Designing a minibinder against an MPN domain-containing protein

The target is an MPN domain-containing protein from Gammaproteobacteria: MQHALANRQHETFAVLYLNNQHAILDMEELFQGTIDAASVYPREVVRHVLNKGAAAVILCHNHPSGSTQASQADIQITRRLQSALELIDVRVLDHLIVAGSHVVSFTEQGLM

The starting binder: SESSELLKEFISIMVKILRKNSGKEAFKEIKEELKKFVKKIKNKKERIRVIITNFAYFYFIFKAYHDDDDEIEEIIKDFIKFVNKLIQ

Computed backbone of the complex, before any changes:
């Protein structure tokens, strides 16, 4: 059985929406392709967060290569989204990278 | 930390299930294993973190193995309900 992320040609960026009690409201894939400041649009993330009525989010994306290493672009996007969402009182609780059979947590790694 | 190691252990279990089963059968096994797993985590905040992280991993992996959008949507909605009960 193949791992799903090994079969993807592109990185996919998704958002997990949570309420104040950390119950899951929904999860959506928002962007596809190389994830960086040019492909992830804070205004779109904000729009979807408001539409879902989320109080908090977890950011997620995959590395098709299987690499568990967060890139500088990954770190920069996270900080930008944190700044944007904080202005509307939405917390970014973590950023998860899915790489094959591994998950990397930004908070665990001290990256946020 | 204890929850970080437990998270790694559960992800390994989930991957093994997904390699052997698919669809609703894999989903059923993953729910049963998650129930067992959360009982090992005493701290509520860490338990919620593990549950949510495993949901996110499942979401990515399960959708990539399936091309039946209706079944995927049904399973994801059921898993959200299941996870939210575990978080309470």
């Amino acid at each position: 059985m193949q791992h799903a992320l090994a079969n993807r040609q592109h990185e996919t960026f998704a958002v997990l929406y949570l309420n104040n009690q950390h119950a899951i409201l929904d999860m959506e894939e928002l962007f596809q392709g190389t994830i960086d400041a040019a492909s992830v649009y804070p205004r779109e993330v904000v729009r979807h967060v408001l539409n879902k009525g989320a109080a908090a989010v977890i950011l997620c994306h995959n590395h098709p290569s299987g690499s568990t290493q967060a890139s500088q672009a990954d770190i920069q996007i996270t900080r930008r989204l944190q700044s944007a969402l904080e202005l509307i009182d939405v917390r970014v609780l973590d950023h998860l990278i899915v790489a094959g059979s591994h998950v990397v947590s930004f908070t665990e790694q001290g990256l946020m | 930390s204890e929850s970080s190691e437990l998270l790694k252990e559960f992800i390994s279990i989930m991957v093994k299930i997904l390699r052997k089963n698919s669809g609703k059968e894999a989903f059923k096994e993953i729910k049963e294993e998650l129930k067992k797993f959360v009982k090992k985590i005493k701290n509520k905040k860490e338990r919620i973190r593990v549950i949510i992280t495993n949901f996110a991993y499942f979401y990515f992996i399960f959708k990539a193995y399936h091309d039946d959008d209706d079944e995927i949507e049904e399973i994801i909605k059921d898993f959200i309900k299941f996870v939210n009960k575990l978080i309470q």

All structures and binding effects here are computed, and however plausible they look, none has been measured.

1. The mutant R19V/F55I/Y57Q comes out far behind the starting design in the prediction. On the binder's third helix, Y57 lies against target V98, S101 and V103 and hydrogen-bonds to the G100 backbone, whereas glutamine keeps only V103. Isoleucine at 55 loses target M27, and valine at 19 loses M1. Giving up two aromatic rings probably costs buried surface.

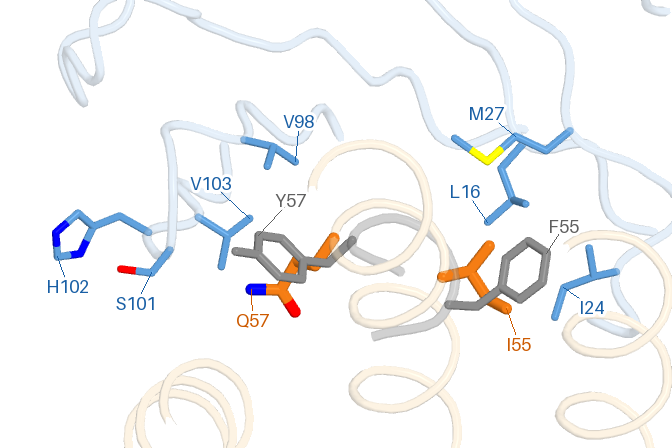
Y57Q and F55I near target L16, I24, M27, V98 and V103, with old side chains gray, new ones orange and target residues blue. Dashes in these pictures mark polar contacts in a single prediction; the description keeps to bonds found in a majority of the models.

2. With R19L/R49Q/F60R, predicted affinity decreases sharply. Binder F60 sits among target T12, A14, M27, C60, H61 and V98. Arginine there makes hydrogen bonds to T12 and N62, but brings a positive charge close to the target's R8, a likely penalty. Meanwhile, glutamine at 49 gives up the salt bridge to target E108, and leucine at 19 only grazes M1.

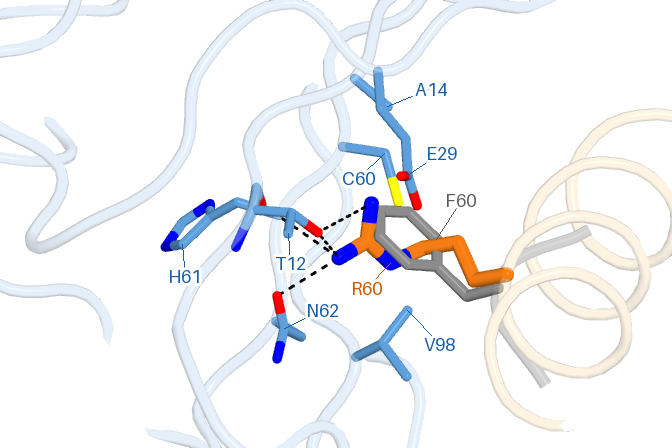
F60R among target T12, A14, C60, H61, N62 and V98.

3. R19N/I52V/A56Q is a much poorer predicted binder. The calculation cannot place it reliably on the target, so there are no new contacts to read. In the starting design, binder I52 touches target L18 and A56 touches M27, and a larger, polar glutamine may be hard to fit into such nonpolar surroundings.

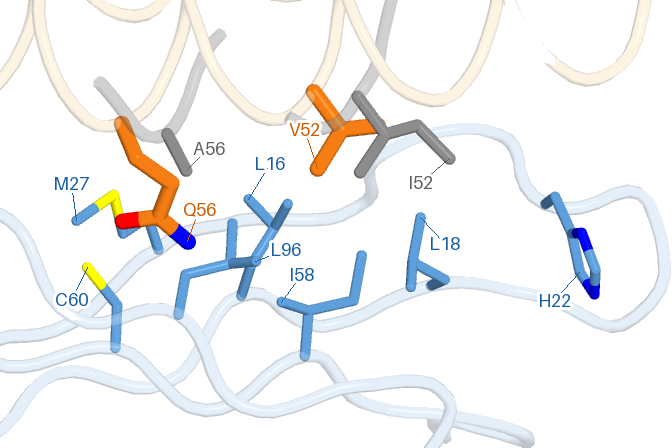
I52V and A56Q beside target L16, L18, M27, I58 and C60.

4. The calculation strongly disfavors R49K/F55W/Y59H. Lysine preserves the salt bridge to target E108, and tryptophan meets the same L16, I24 and M27 as phenylalanine. Histidine at 59 trades a hydrogen bond to the target's M27 backbone for one to E29, and binder T53 loses target L96. These modest changes do not explain so large a drop.

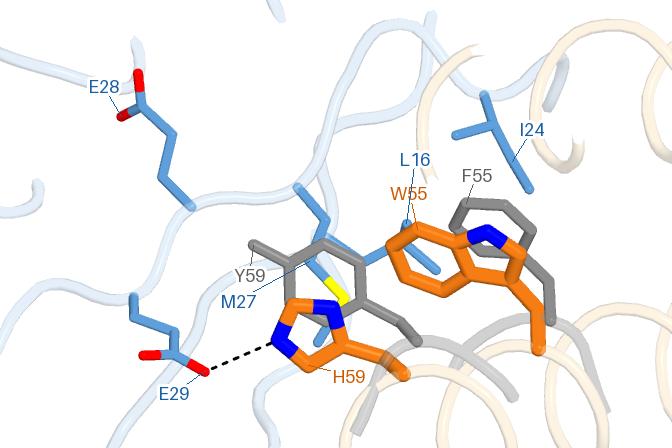
F55W and Y59H with target L16, I24, M27, E28 and E29.

5. Predicted affinity decreases steeply for L18N/A56L/I80V. Leucine at 56 reaches target L16 and C60 as well as M27, yet binder I52, F60 and I61 lose target L18, A14 and L5, respectively. The extra bulk may prop the helix away from the surface. Valine at 80 still touches target I24, and binder position 18 has little contact before or after.

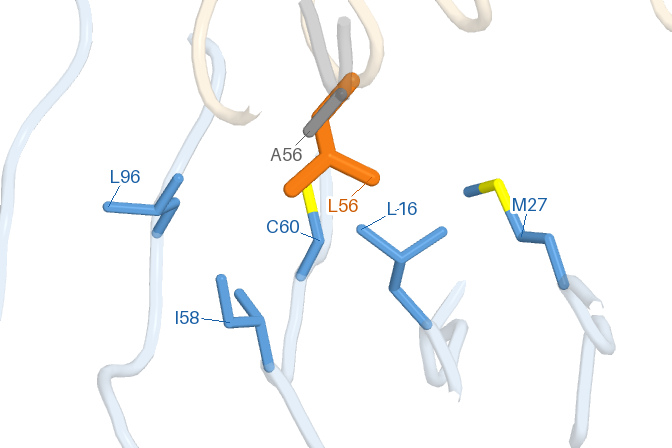
A56L facing target L16, M27, I58, C60 and L96.

6. V15I/Y59P/Y65F falls well behind in the prediction. Proline at 59 loses the hydrogen bond to the target's M27 backbone and the contact with E29, and it is likely to distort the third helix. Nearby, binder Y57 lets go of target V98, G100 and S101. The ring at 65 moves from target H3 and A4 to L5, while position 15 still just brushes S101.

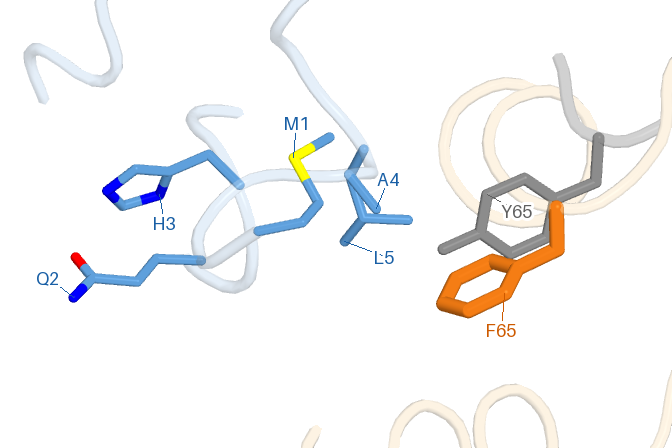
Y65F next to target H3, A4 and L5.

7. F55L/F60Y/Y65R is a poorer predicted binder. Tyrosine at 60 hydrogen-bonds to the backbones of target T12 and C60 but no longer touches A14 or M27. Leucine at 55 also loses M27, and arginine at 65 finds no lasting partner. The new polar bonds apparently do not repay the lost nonpolar contact.

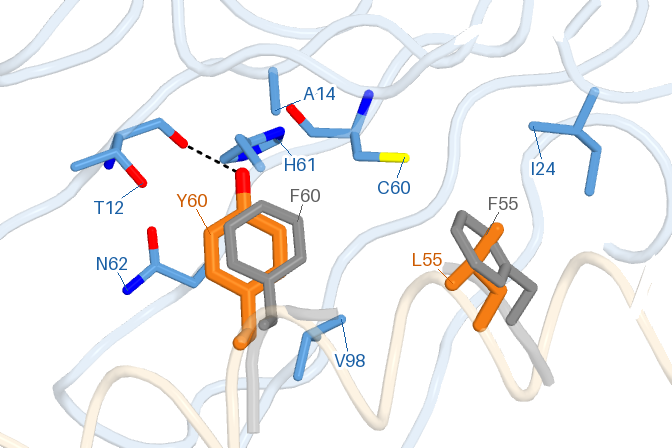
F60Y and F55L with target T12, A14, I24, C60, H61 and N62.

8. The mutant R49H/I52W/A56F is disfavored by the calculation. Both large rings spread over hydrophobic target residues, W52 reaching L16, I58 and L93, and F56 reaching A14, L16, I58, C60 and L96. However, binder F60 loses target A14 and M27, which suggests crowding. Histidine at 49 also exchanges the E108 salt bridge for a hydrogen bond to target D94.

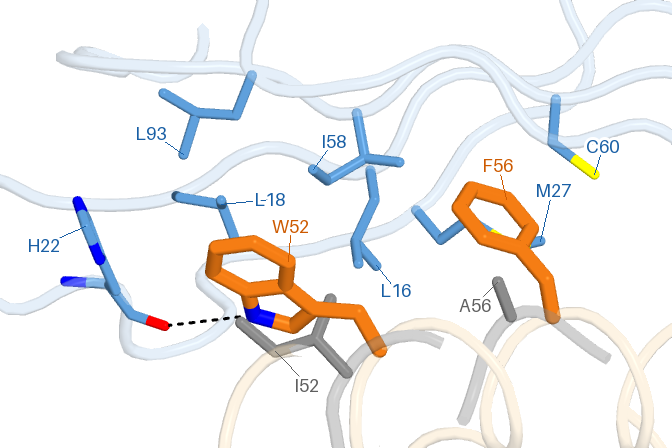
A56F and I52W against target L16, L18, M27, I58, C60 and L93.

9. For V15N/R19Y/N84Y, predicted affinity decreases greatly. No trustworthy bound arrangement emerges, so the cause is uncertain. In the starting design, N84 on the fourth helix touches target A23 and hydrogen-bonds to the I24 backbone, a short-range link that a long tyrosine would probably struggle to reproduce.

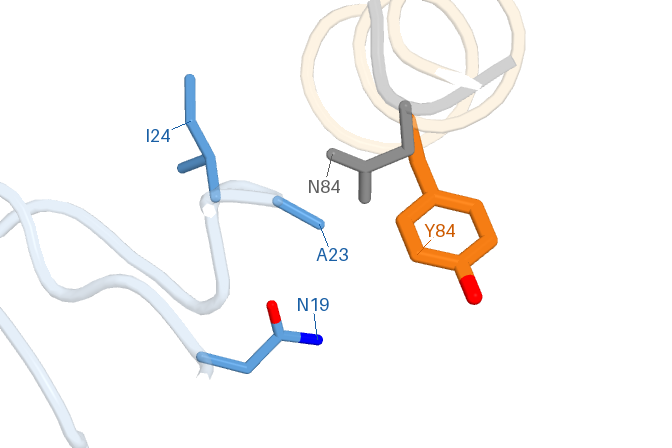
N84Y beside target N19, A23 and I24.

10. Y57V/N84K/I87F comes out a long way behind in the prediction. Like glutamine earlier, valine at 57 keeps only target V103, and lysine at 84 hardly reaches I24. The binder thus loses its hydrogen bonds to the target backbone at G100 and I24. Phenylalanine at 87 picks up target A23, which seems little compensation.

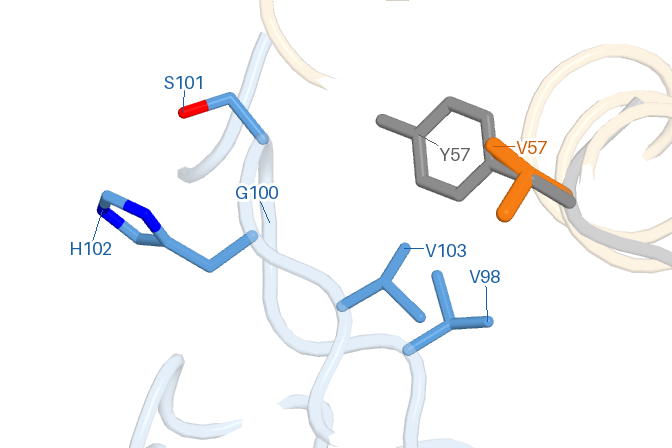
Y57V near target V98, G100, S101 and V103.

11. I11L/Y57H/Y59W comes out ahead in the prediction and becomes the working design. Unlike glutamine or valine, histidine at 57 preserves the hydrogen bond to the target's G100 backbone, and binder I61 now meets V98 and G100. Tryptophan at 59 gives up the bond to the target's M27 backbone but covers A14, M27, E28 and E29. Leucine at 11 keeps target V103 and loses S101. The broad indole ring is a plausible source of the gain, though the three replacements are not tested separately.

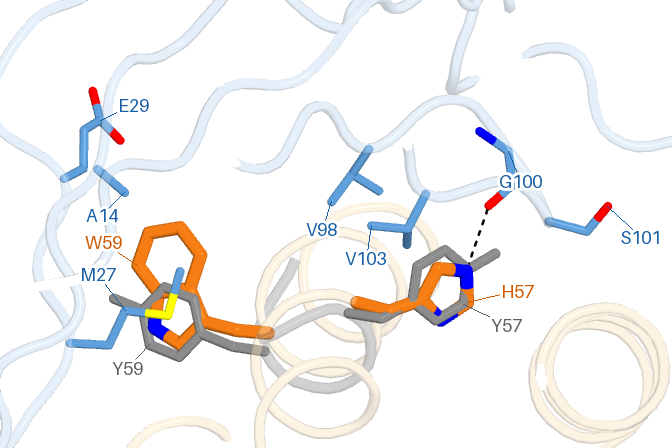
Y57H and Y59W with target A14, M27, E29, V98, G100 and V103.

12. Against this working design, I52V/T53S/A64S is a far poorer predicted binder. Serine at 53 lacks threonine's methyl group and loses target V103, while serine at 64 loses Q9. Binder I61 also parts from target V98 and G100. Valine at 52 gains contact with target L16 and I58, so the losses farther along the helix may matter more.

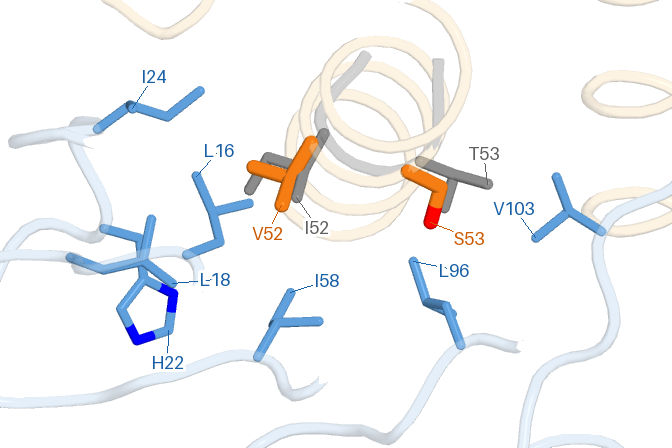
I52V and T53S near target L16, L18, I58, L96 and V103.

13. L11M/F55L/A56L is heavily disfavored by the calculation. The binder shifts on the target: methionine at 11 leaves V103, and leucine at 55 retains only I24. Leucine at 56 reaches target M27, C60 and L96, but binder W59 loses A14 and S4 loses its hydrogen bond to E108. Again, enlarging position 56 coincides with losses elsewhere, as a wedge might cause.

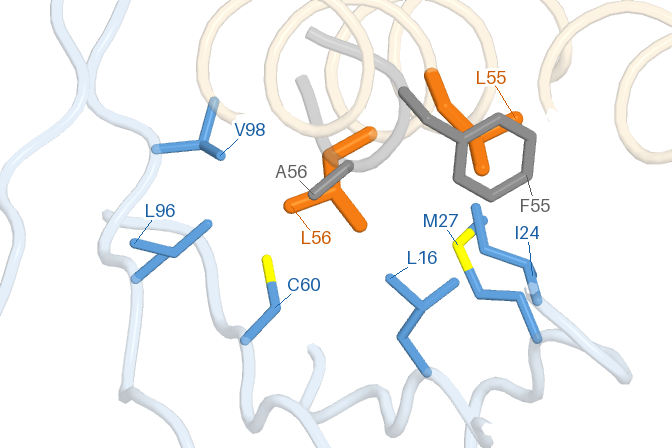
A56L and F55L among target L16, I24, M27, C60 and L96.

14. Predicted affinity decreases markedly with K8M/I52V/I80V. Methionine at 8 gains target H102, valine at 52 again meets L16 and I58, and valine at 80 stays on I24. The only contact lost is between binder A64 and target Q9, which hardly accounts for the result. One possibility is that the shorter valines fill the interface less well.

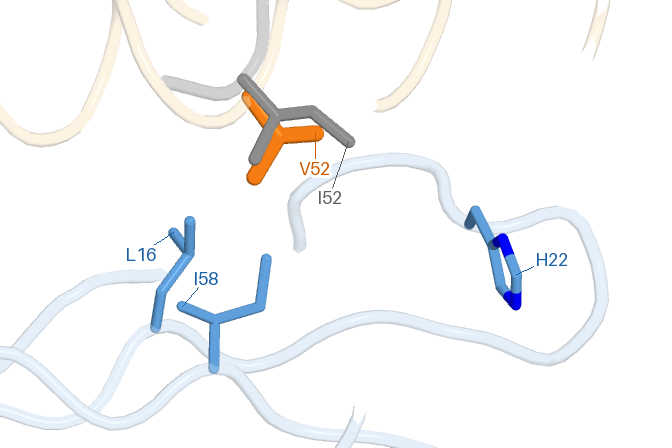
I52V facing target L16, H22 and I58.

15. The calculation favors I52L/D78E/I80R, and these replacements join I11L/Y57H/Y59W in the working design. Where I52 only skims the target, leucine rests against L18, I24 and I58, perhaps because its branch lies farther from the backbone. Arginine at 80 keeps target I24 and adds a hydrogen bond to the L25 backbone. Binder T53, A56 and H57 regain target L96, M27 and V98, respectively. Position 78 stays off the interface, so 52 and 80 are the likelier contributors.

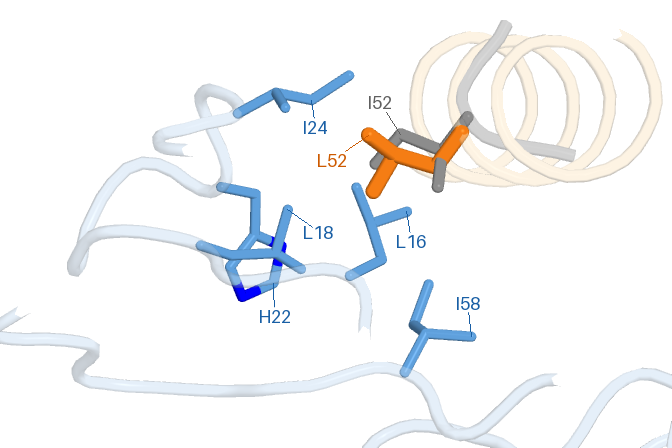
I52L with target L16, L18, H22, I24 and I58.

16. F55Y/A64G/N84M comes out far behind the new working design in the prediction. Tyrosine touches the same target L16, I24 and M27, but may bring its hydroxyl into a greasy patch. Methionine at 84 keeps target A23 and I24 but loses the backbone hydrogen bond. Position 64 remains marginal to the interface, although glycine could loosen the helix.

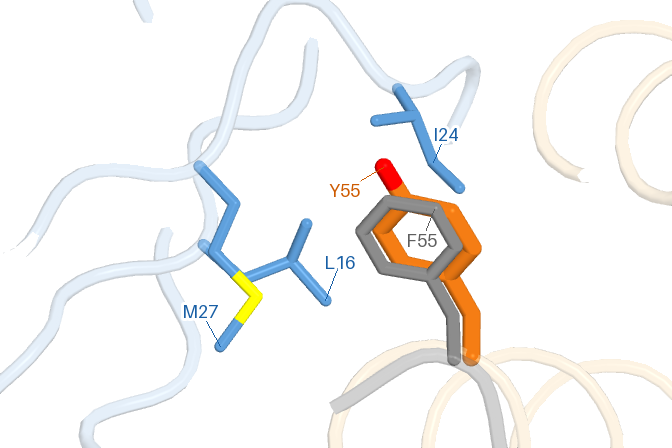
F55Y against target L16, I24 and M27.

17. With R49H/W59R/R80H, predicted affinity decreases. Arginine at 59 and binder K63 form salt bridges with target E29, but the tryptophan's contacts with A14 and E28 disappear. Histidine at 49 again swaps the salt bridge to target E108 for a hydrogen bond to D94, and histidine at 80 bonds to the backbone of I24 instead of L25. The new charge pairs seem insufficient to offset the losses.

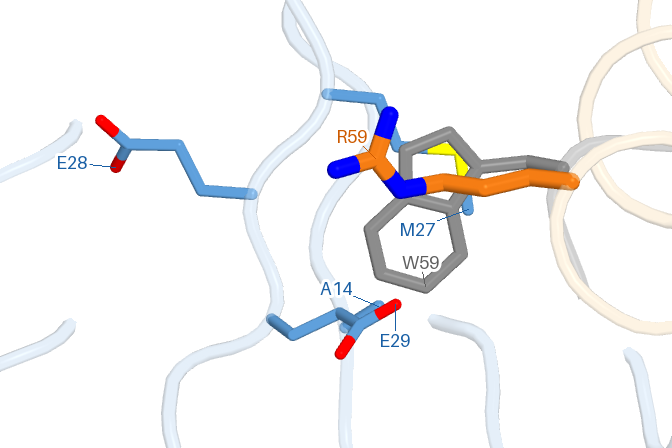
W59R beside target A14, M27, E28 and E29.

The best predicted binder overall is mutant 15, which carries I11L/I52L/Y57H/Y59W/D78E/I80R and has a confidently modelled interface: SESSELLKEFLSIMVKILRKNSGKEAFKEIKEELKKFVKKIKNKKERIRVILTNFAHFWFIFKAYHDDDDEIEEIIKEFRKFVNKLIQ

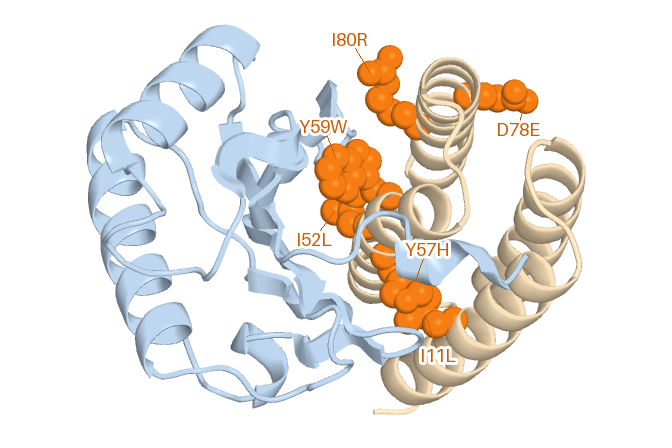
The whole final complex, with the target pale blue, the binder pale orange and the side chains that differ from the start as orange spheres.

The predictions favor a binder that lays its third helix across the target's largely hydrophobic strands, although every mutant combines replacements, so each preference is an inference. The core has leucine at binder position 52 against target L18, I24 and I58, phenylalanine at 55 over L16, I24 and M27, and phenylalanine at 60 by C60, H61 and V98. Between them, position 56 does best as a small alanine. Tryptophan at 59 supplies a broad cover for target A14 and M27 through E29, while T53 and L11 meet V103.

Around that core, the calculation favors specific polar links: R49 and S4 to target E108, H57 to the G100 backbone, R80 to the L25 backbone and N84 to the I24 backbone. It disfavors mutants with bulk at binder position 56, valine at 52 or 80, anything tried in place of F55 or F60, or proline within the third helix. A positive charge near target R8 and the loss of the G100 or I24 backbone bonds also look worth avoiding. Extra contacts from one enlarged side chain are a poor guide when its neighbors lose theirs.